User: Which surface of the target, a death domain-containing protein, does this nanobody cover?

Target: MIGYLSERENVIEQIDVICLRLFDTWCETRSVTSLAYLMHCWPLIDSTTNALRRLGETMRELRRNHADQIDEYDFRALCEVADLIDELTLPRTVRLIAVAAEVPH

Starting nanobody: QVQLVESGGGMVQPGGSLRLSCAASGFTSDPRWMSWVRRAPGKGPEWVSYIIFLIDLTIYADSVKGRFTISRDNAKNTLYLQMNSLKPEDTALYYCARWDEETSHGPTYWGQGTQVTVSS

Folding the sequences together gives this model.
């Protein structure tokens, strides 16, 4: 049931939907390596920044180490998860914005 | 009424062994997966091991690989965690968690936990 959610909560829900889809797909295809990576960091026990960062880092490792075993559709889903996590954990974006604000003169 | 009940915790010396049990009752179907999760004093939750029911795949945290073994007995609806070569850092409250297909966020069910204390 979708209630009233904050923007952060909506992004976390999107991450969960994608991860659940990947889990279902990889169970059907018996993609053991991919499942092991996903289950190392998901489901999220909590939605802290640390938990989200760990998920993003693990999905990046999966893409880096096993790209040739992941079809293009699932690879794009992993990229989408990483992008959503970056949005929530924004330390680099916030630093880039702050630097830009200091420069304009 | 569905329920998960952990048991088998206790106090043990370093190097010792314990076997945790998680008895499931009231469930009409298999889970997508089950897991053991622990909370050590002063730390957040840490997953320990998973078993994915459909493909019978077991996965372990690096900190417990080679020492812990997750298993199940489908006839008894019971999940086990055999813990060998226990260390003080394994001291924690150990929870059993179950995930069903209809759950998109978080475990569907948690047990109450069983305490494991490893000290000399």
């Amino acid at each position: 049931m979708i209630g009233y959610l904050s923007e952060r909560e909506n992004v976390i829900e999107q991450i969960d939907v994608i991860c659940l889809r990947l889990f279902d797909t990889w169970c059907e295809t018996r993609s053991v390596t991919s499942l092991a990576y996903l289950m190392h960091c998901w489901p999220l026990i909590d939605s802290t920044t640390n938990a989200l960062r760990r998920l993003g880092e693990t999905m990046r490792e999966l893409r880096r180490n096993h790209a040739d075993q992941i079809d293009e559709y699932d690879f794009r889903a992993l990229c989408e998860v990483a992008d959503l996590i970056d949005e929530l954990t924004l330390p680099r974006t916030v630093r880039l914005i702050a630097v830009a604000a200091e420069v304009p003169h | 009424q569905v329920q998960l009940v952990e048991s088998g915790g206790g106090m043990v010396q370093p190097g010792g062994s314990l076997r945790l049990s998680c008895a499931a009752s009231g469930f009409t179907s298999d889970p997508r997966w089950m897991s053991w999760v622990r909370r050590a004093p002063g730390k957040g939750p840490e997953w320990v091991s998973y078993i994915i029911f459909l493909i019978d795949l077991t996965i372990y945290a690096d900190s417990v690989k080679g020492r812990f073994t997750i298993s199940r007995d489908n006839a008894k609806n019971t999940l086990y965690l055999q813990m060998n070569s226990l260390k003080p850092e394994d001291t924690a409250l150990y929870y059993c968690a179950r995930w069903d297909e209809e759950t998109s966020h978080g475990p569907t069910y948690w047990g109450q936990g069983t305490q494991v204390t490893v000290s000399s």

Model: It covers a largely helical patch, where the target's hydrophobic F23, L35 and M39 lie alongside acidic D16 and D24 and a loop bearing P43 and I45. All structures and binding changes here are computed, with no laboratory measurement. Numbering runs sequentially along each chain, without an antibody scheme. Each variant is compared with the parent sequence, the best design so far.

User: What do R to L at position 32 and S to R at position 104 do in the binder?

Model: R32 in CDR1 rests against target F23 and forms a salt bridge with D24, while S104 in CDR3 grazes target E13 and D16. The pair is computed to be neutral and is not kept. L32 only brushes F23, but R104 takes over the bridge to D24, which may offset the loss.

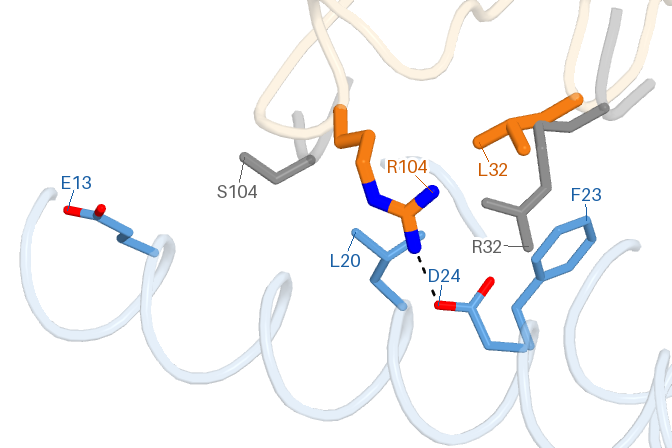
R to L at position 32 and S to R at position 104, with old side chains gray, new ones orange, and target E13, L20, F23 and D24 blue. These views use one predicted model apiece and draw its polar contacts as dashes; the text counts only contacts that most of the models share.

User: What about Y to D at position 50 with I to L at position 52?

Model: In CDR2, Y50 contacts target M39 and P43, and I52 contacts target F23 and L35. This variant is computed to be strongly unfavorable. No reliable binding arrangement emerges. Burying a charge against a hydrophobic surface may be costly, but the replacements' effects cannot be separated.

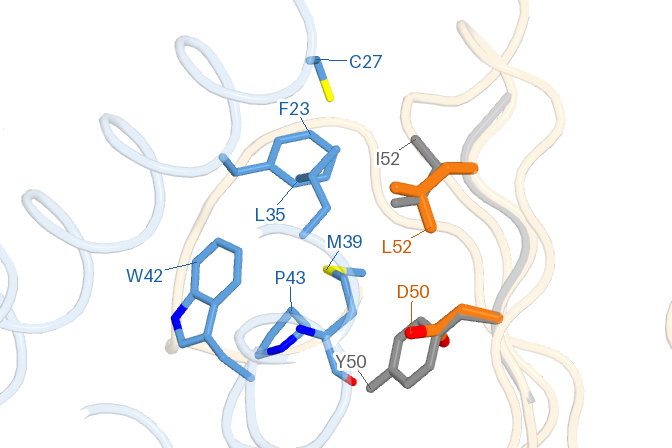
Y to D at position 50 and I to L at position 52, overlaid on the earlier design's pose, with target F23, L35, M39 and P43.

User: And L to K at position 54 with W to R at position 99?

Model: L54 in CDR2 touches target C27, and W99 in CDR3 touches target P43. Computed to be strongly favorable, this variant becomes the parent sequence. K54 forms a salt bridge with target E28, and R99 with target D16. Positive charges plausibly suit these acidic surroundings, though neither replacement can take the credit alone.

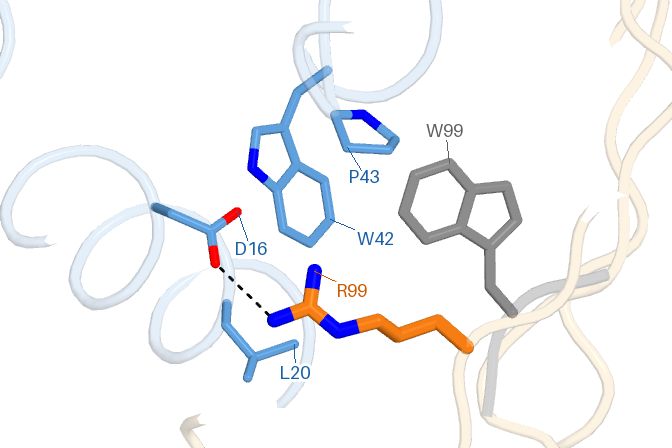
W to R at position 99, with target D16, L20, W42 and P43.

User: How about L to F at position 57 with H to G at position 105?

Model: L57 in CDR2 lies against target V32 and L35, and H105 in CDR3 against target V17. The combination is computed to be favorable, and both replacements carry forward. F57 keeps the V32 contact, G105 skims target L20, and binder R99 and V37 gain contacts with target L20 and I45, respectively. Glycine may give CDR3 room to settle, although the phenylalanine could also contribute.

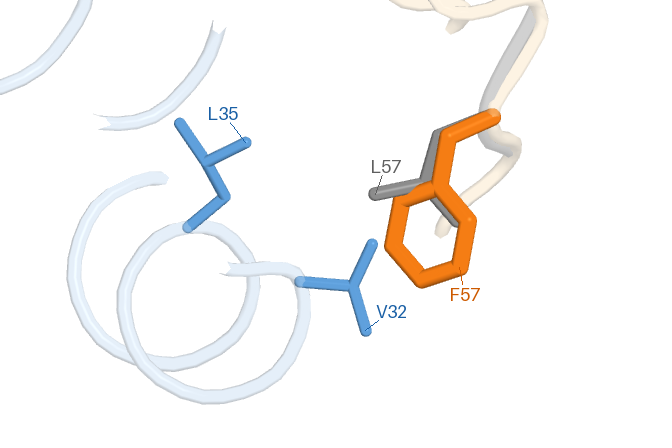
L to F at position 57, with target V32 and L35.

User: What happens with I to P at position 52?

Model: I52 sits against target F23 and L35. The replacement is computed to be unfavorable, so isoleucine stays. Proline touches target F23 and M39, and binder K54 loses its bridge to target E28. Proline's constrained backbone may reshape CDR2.

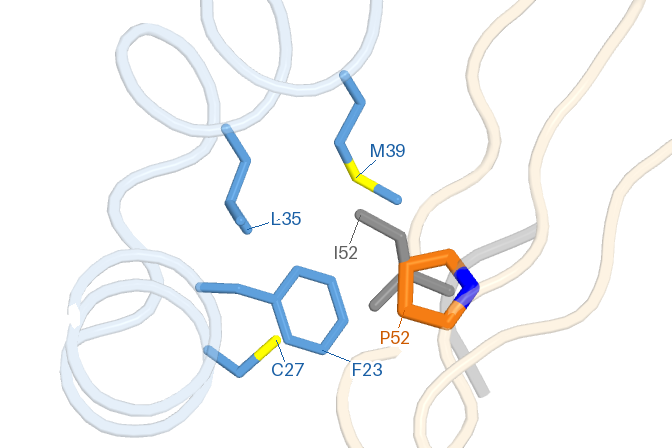
I to P at position 52, with target F23, C27, L35 and M39.

User: And G to D at position 105?

Model: G105 makes only glancing contact with target L20. Predicted binding is essentially unchanged, and glycine stays. D105 sits near the like-charged target E13, and binder Y50 loses a hydrogen bond to the backbone of target W42. Neither appears to matter much.

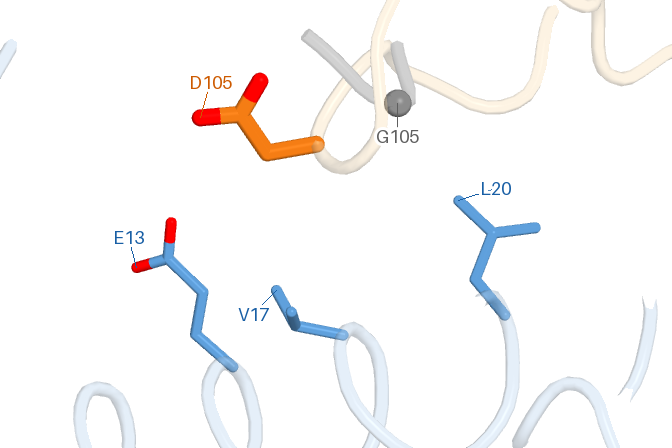
G to D at position 105, with target E13, V17 and L20.

User: What of R to L at position 32 with G to R at position 105?

Model: R32 now contacts target L20 and F23 besides pairing with D24, while G105 grazes L20. Together the replacements are computed to be strongly unfavorable and are dropped. L32 retains only F23, R105 scarcely reaches target E13, and binder K54 loses its bridge. Leaving D24 without a positive partner is a likely cost.

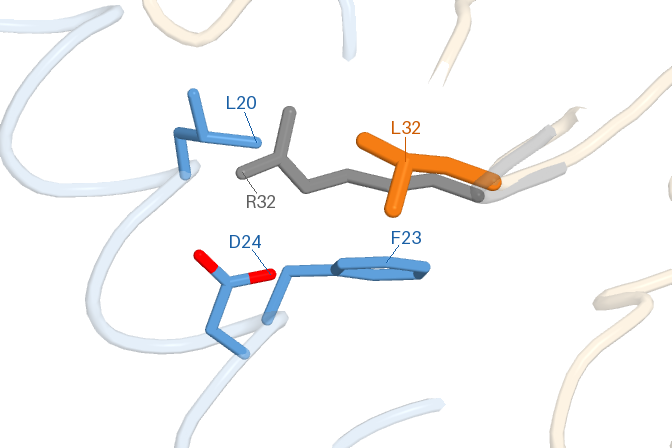
R to L at position 32, with target L20, F23 and D24.

User: How does R to P at position 32 fare with S to R at position 104?

Model: R32 engages target L20, F23 and D24, whereas S104 has no stable contact. The result is computed to be strongly unfavorable, so the parent sequence stands. P32 keeps only F23, and R104 merely brushes target V17 and L20. Here R104 does not pick up D24, which may explain the lack of compensation.

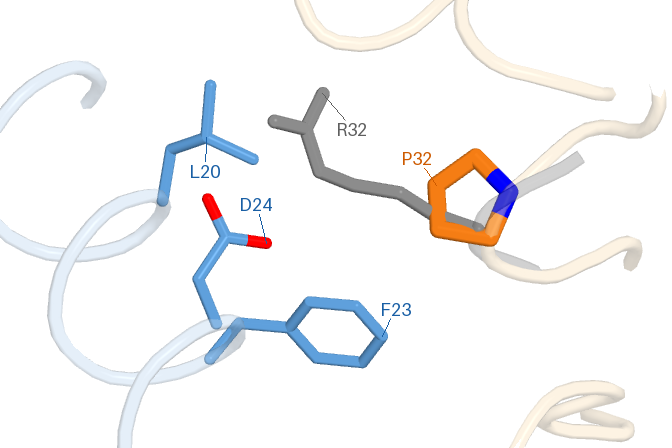
R to P at position 32, with target L20, F23 and D24.

User: And R to Y at position 32 with Y to I at position 50?

Model: R32 bridges to target D24. Y50 lies against target M39 and P43 and hydrogen-bonds to the backbone of M39 and W42. This pair is computed to be strongly unfavorable and is set aside. Y32 touches target F23 and hydrogen-bonds to D24, while I50 keeps only M39. The lost charge may be responsible, but this variant alone cannot establish that.

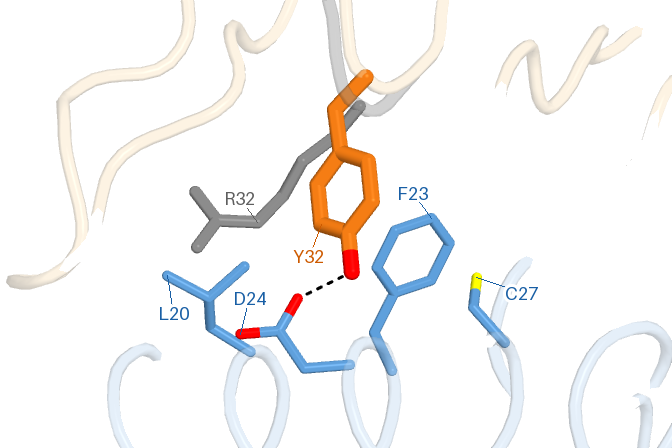
R to Y at position 32, with target L20, F23, D24 and C27.

User: What does W to F at position 33 do?

Model: W33 in CDR1 nestles against target F23, M39 and P43. The computed effect is neutral, and tryptophan remains. F33 keeps those contacts and adds target W42, suggesting that a smaller aromatic ring suffices.

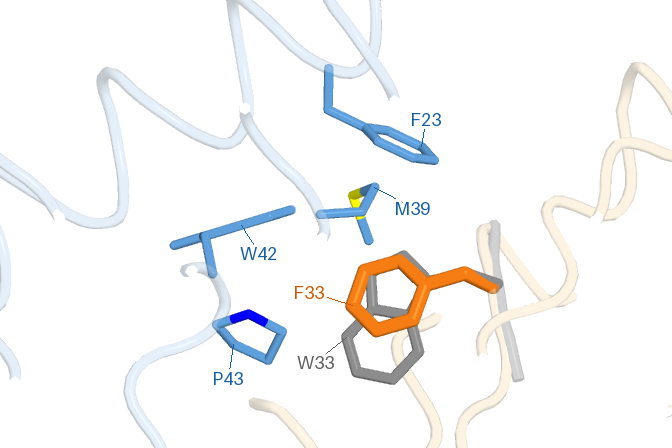
W to F at position 33, with target F23, M39, W42 and P43.

User: What about R to L at position 32 with T to D at position 108?

Model: R32 meets target L20, F23 and D24, while T108 in CDR3 has no lasting contact. The variant is computed to be unfavorable and is not kept. L32 holds only F23, and D108 grazes target P43. The missing salt bridge is again a plausible cause.

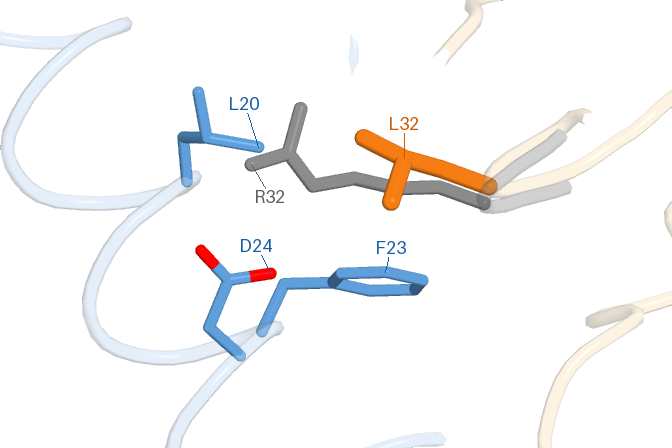
R to L at position 32, with target L20, F23 and D24.

User: And F to L at position 57 with G to R at position 105?

Model: F57 rests on target V32, and G105 skims target L20. Computed to be unfavorable, these replacements are left out. L57 still touches V32, R105 brushes target E13, V17 and L20, and binder R99 loses its L20 contact. Either crowding in CDR3 or the smaller side chain at 57 could be responsible.

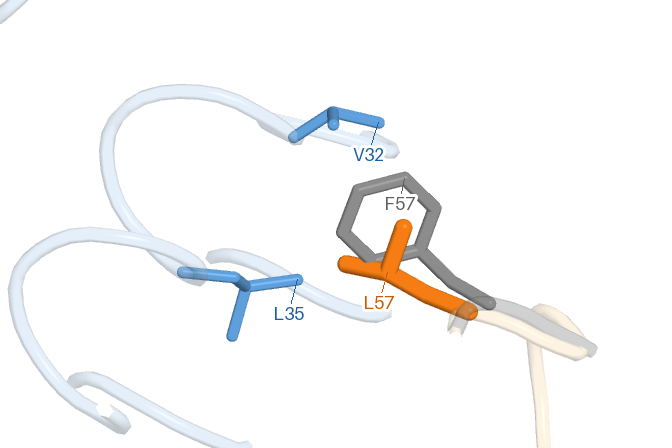
F to L at position 57, with target V32 and L35.

User: What does R to Y at position 32 do alone?

Model: R32 lies along target L20 and F23 and pairs with D24. By itself, the replacement is computed to be strongly unfavorable, so arginine stays. Y32 contacts F23 and hydrogen-bonds to D24 but loses L20. A neutral hydrogen bond apparently cannot substitute for the charge pair. This replacement could also account for the earlier result with isoleucine at 50.

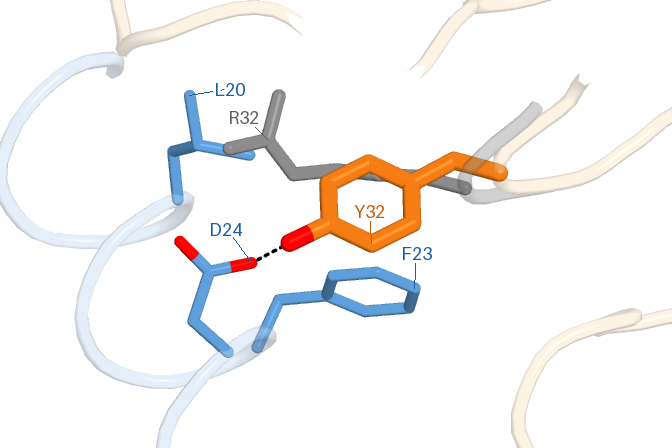
R to Y at position 32, with target L20, F23 and D24.

User: How about F to Y at position 57?

Model: F57 contacts target V32. The prediction shows little change, and phenylalanine is retained. Y57 touches the same residue, so its hydroxyl seems to add little.

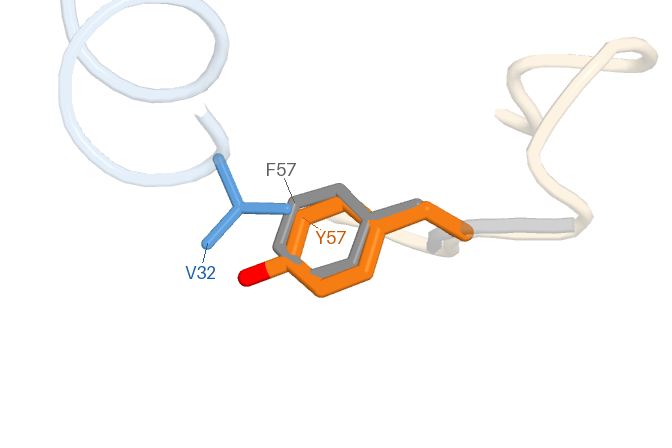
F to Y at position 57, with target V32.

User: And R to N at position 99?

Model: R99 bridges to target D16 and touches L20. The replacement is computed to be neutral, leaving the parent sequence in place. N99 makes no persistent contact, but binder S104 and the backbone of G105 now hydrogen-bond to D16, perhaps compensating for the bridge.

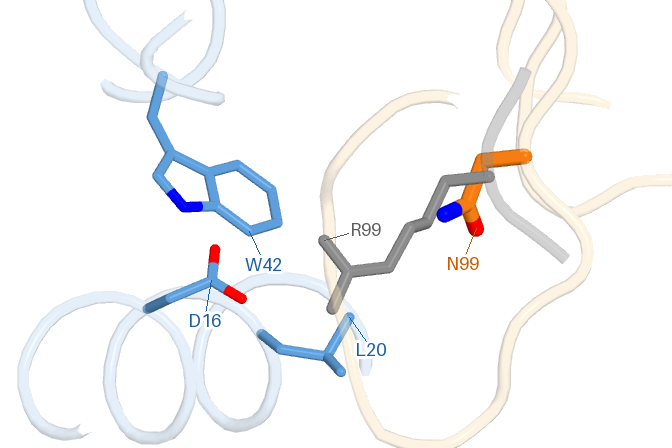
R to N at position 99, with target D16, L20 and W42.

User: What happens with Y to S at position 50?

Model: Y50 contacts target M39 and P43 and hydrogen-bonds to the backbone of M39 and W42. Serine is computed to be favorable and is kept. S50 touches only M39, while binder W33 gains contact with W42. A smaller side chain may let its neighbor fit better, though the contacts do not fully explain the gain.

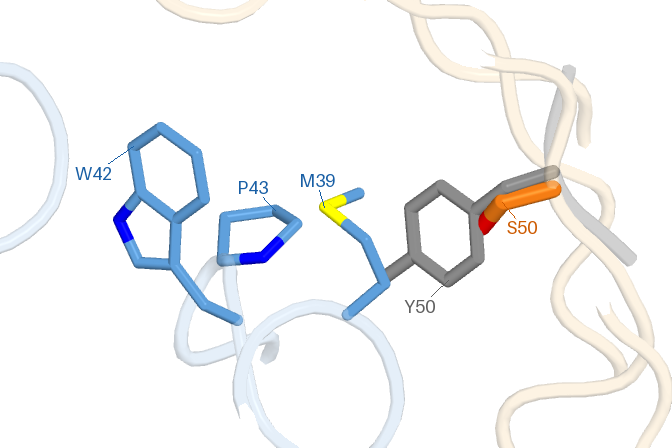
Y to S at position 50, with target M39, W42 and P43.

User: Which design ranks best overall?

Model: The best design is: QVQLVESGGGMVQPGGSLRLSCAASGFTSDPRWMSWVRRAPGKGPEWVSSIIFKIDFTIYADSVKGRFTISRDNAKNTLYLQMNSLKPEDTALYYCARRDEETSGGPTYWGQGTQVTVSS

It carries Y to S at position 50, L to K at position 54, L to F at position 57, W to R at position 99 and H to G at position 105. Relative to the start, this set is computed to be strongly favorable, with a confidently predicted interface.

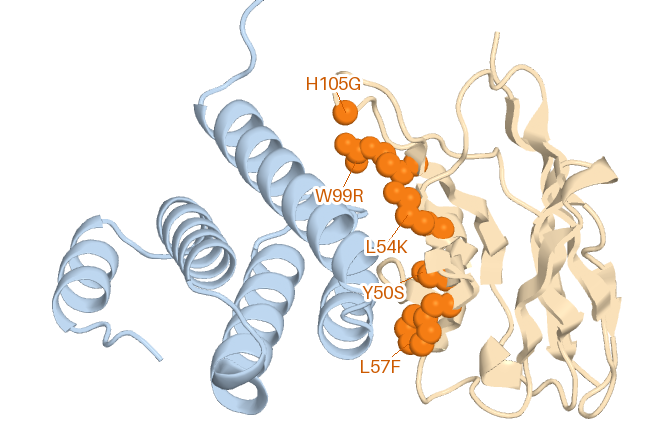
The whole final complex, with the target pale blue, the binder pale orange and side chains that differ from the start as orange spheres.

User: What does this target want from a binder?

Model: The predictions most clearly favor a positive partner for target D24, supplied by binder R32. They also favor hydrophobic cover: an aromatic ring at binder position 33 against target F23, M39 and P43, and isoleucine at 52 against target F23 and L35. Phenylalanine or tyrosine serves at 57 over target V32, and serine is preferred to tyrosine at 50. In the binder's framework, V37, P45 and W110 cover target I45, and W47 meets target H40.

Binder K54 and R99 are favored as a pair, although the K54 bridge is absent from the final model and asparagine does about as well at 99. Position 105 accepts glycine or aspartate.

The predictions argue against leaving target D24 unpaired or placing proline at binder position 52. They also disfavor aspartate at 50 combined with leucine at 52, and both variants with arginine at 105, though that replacement is never assessed alone.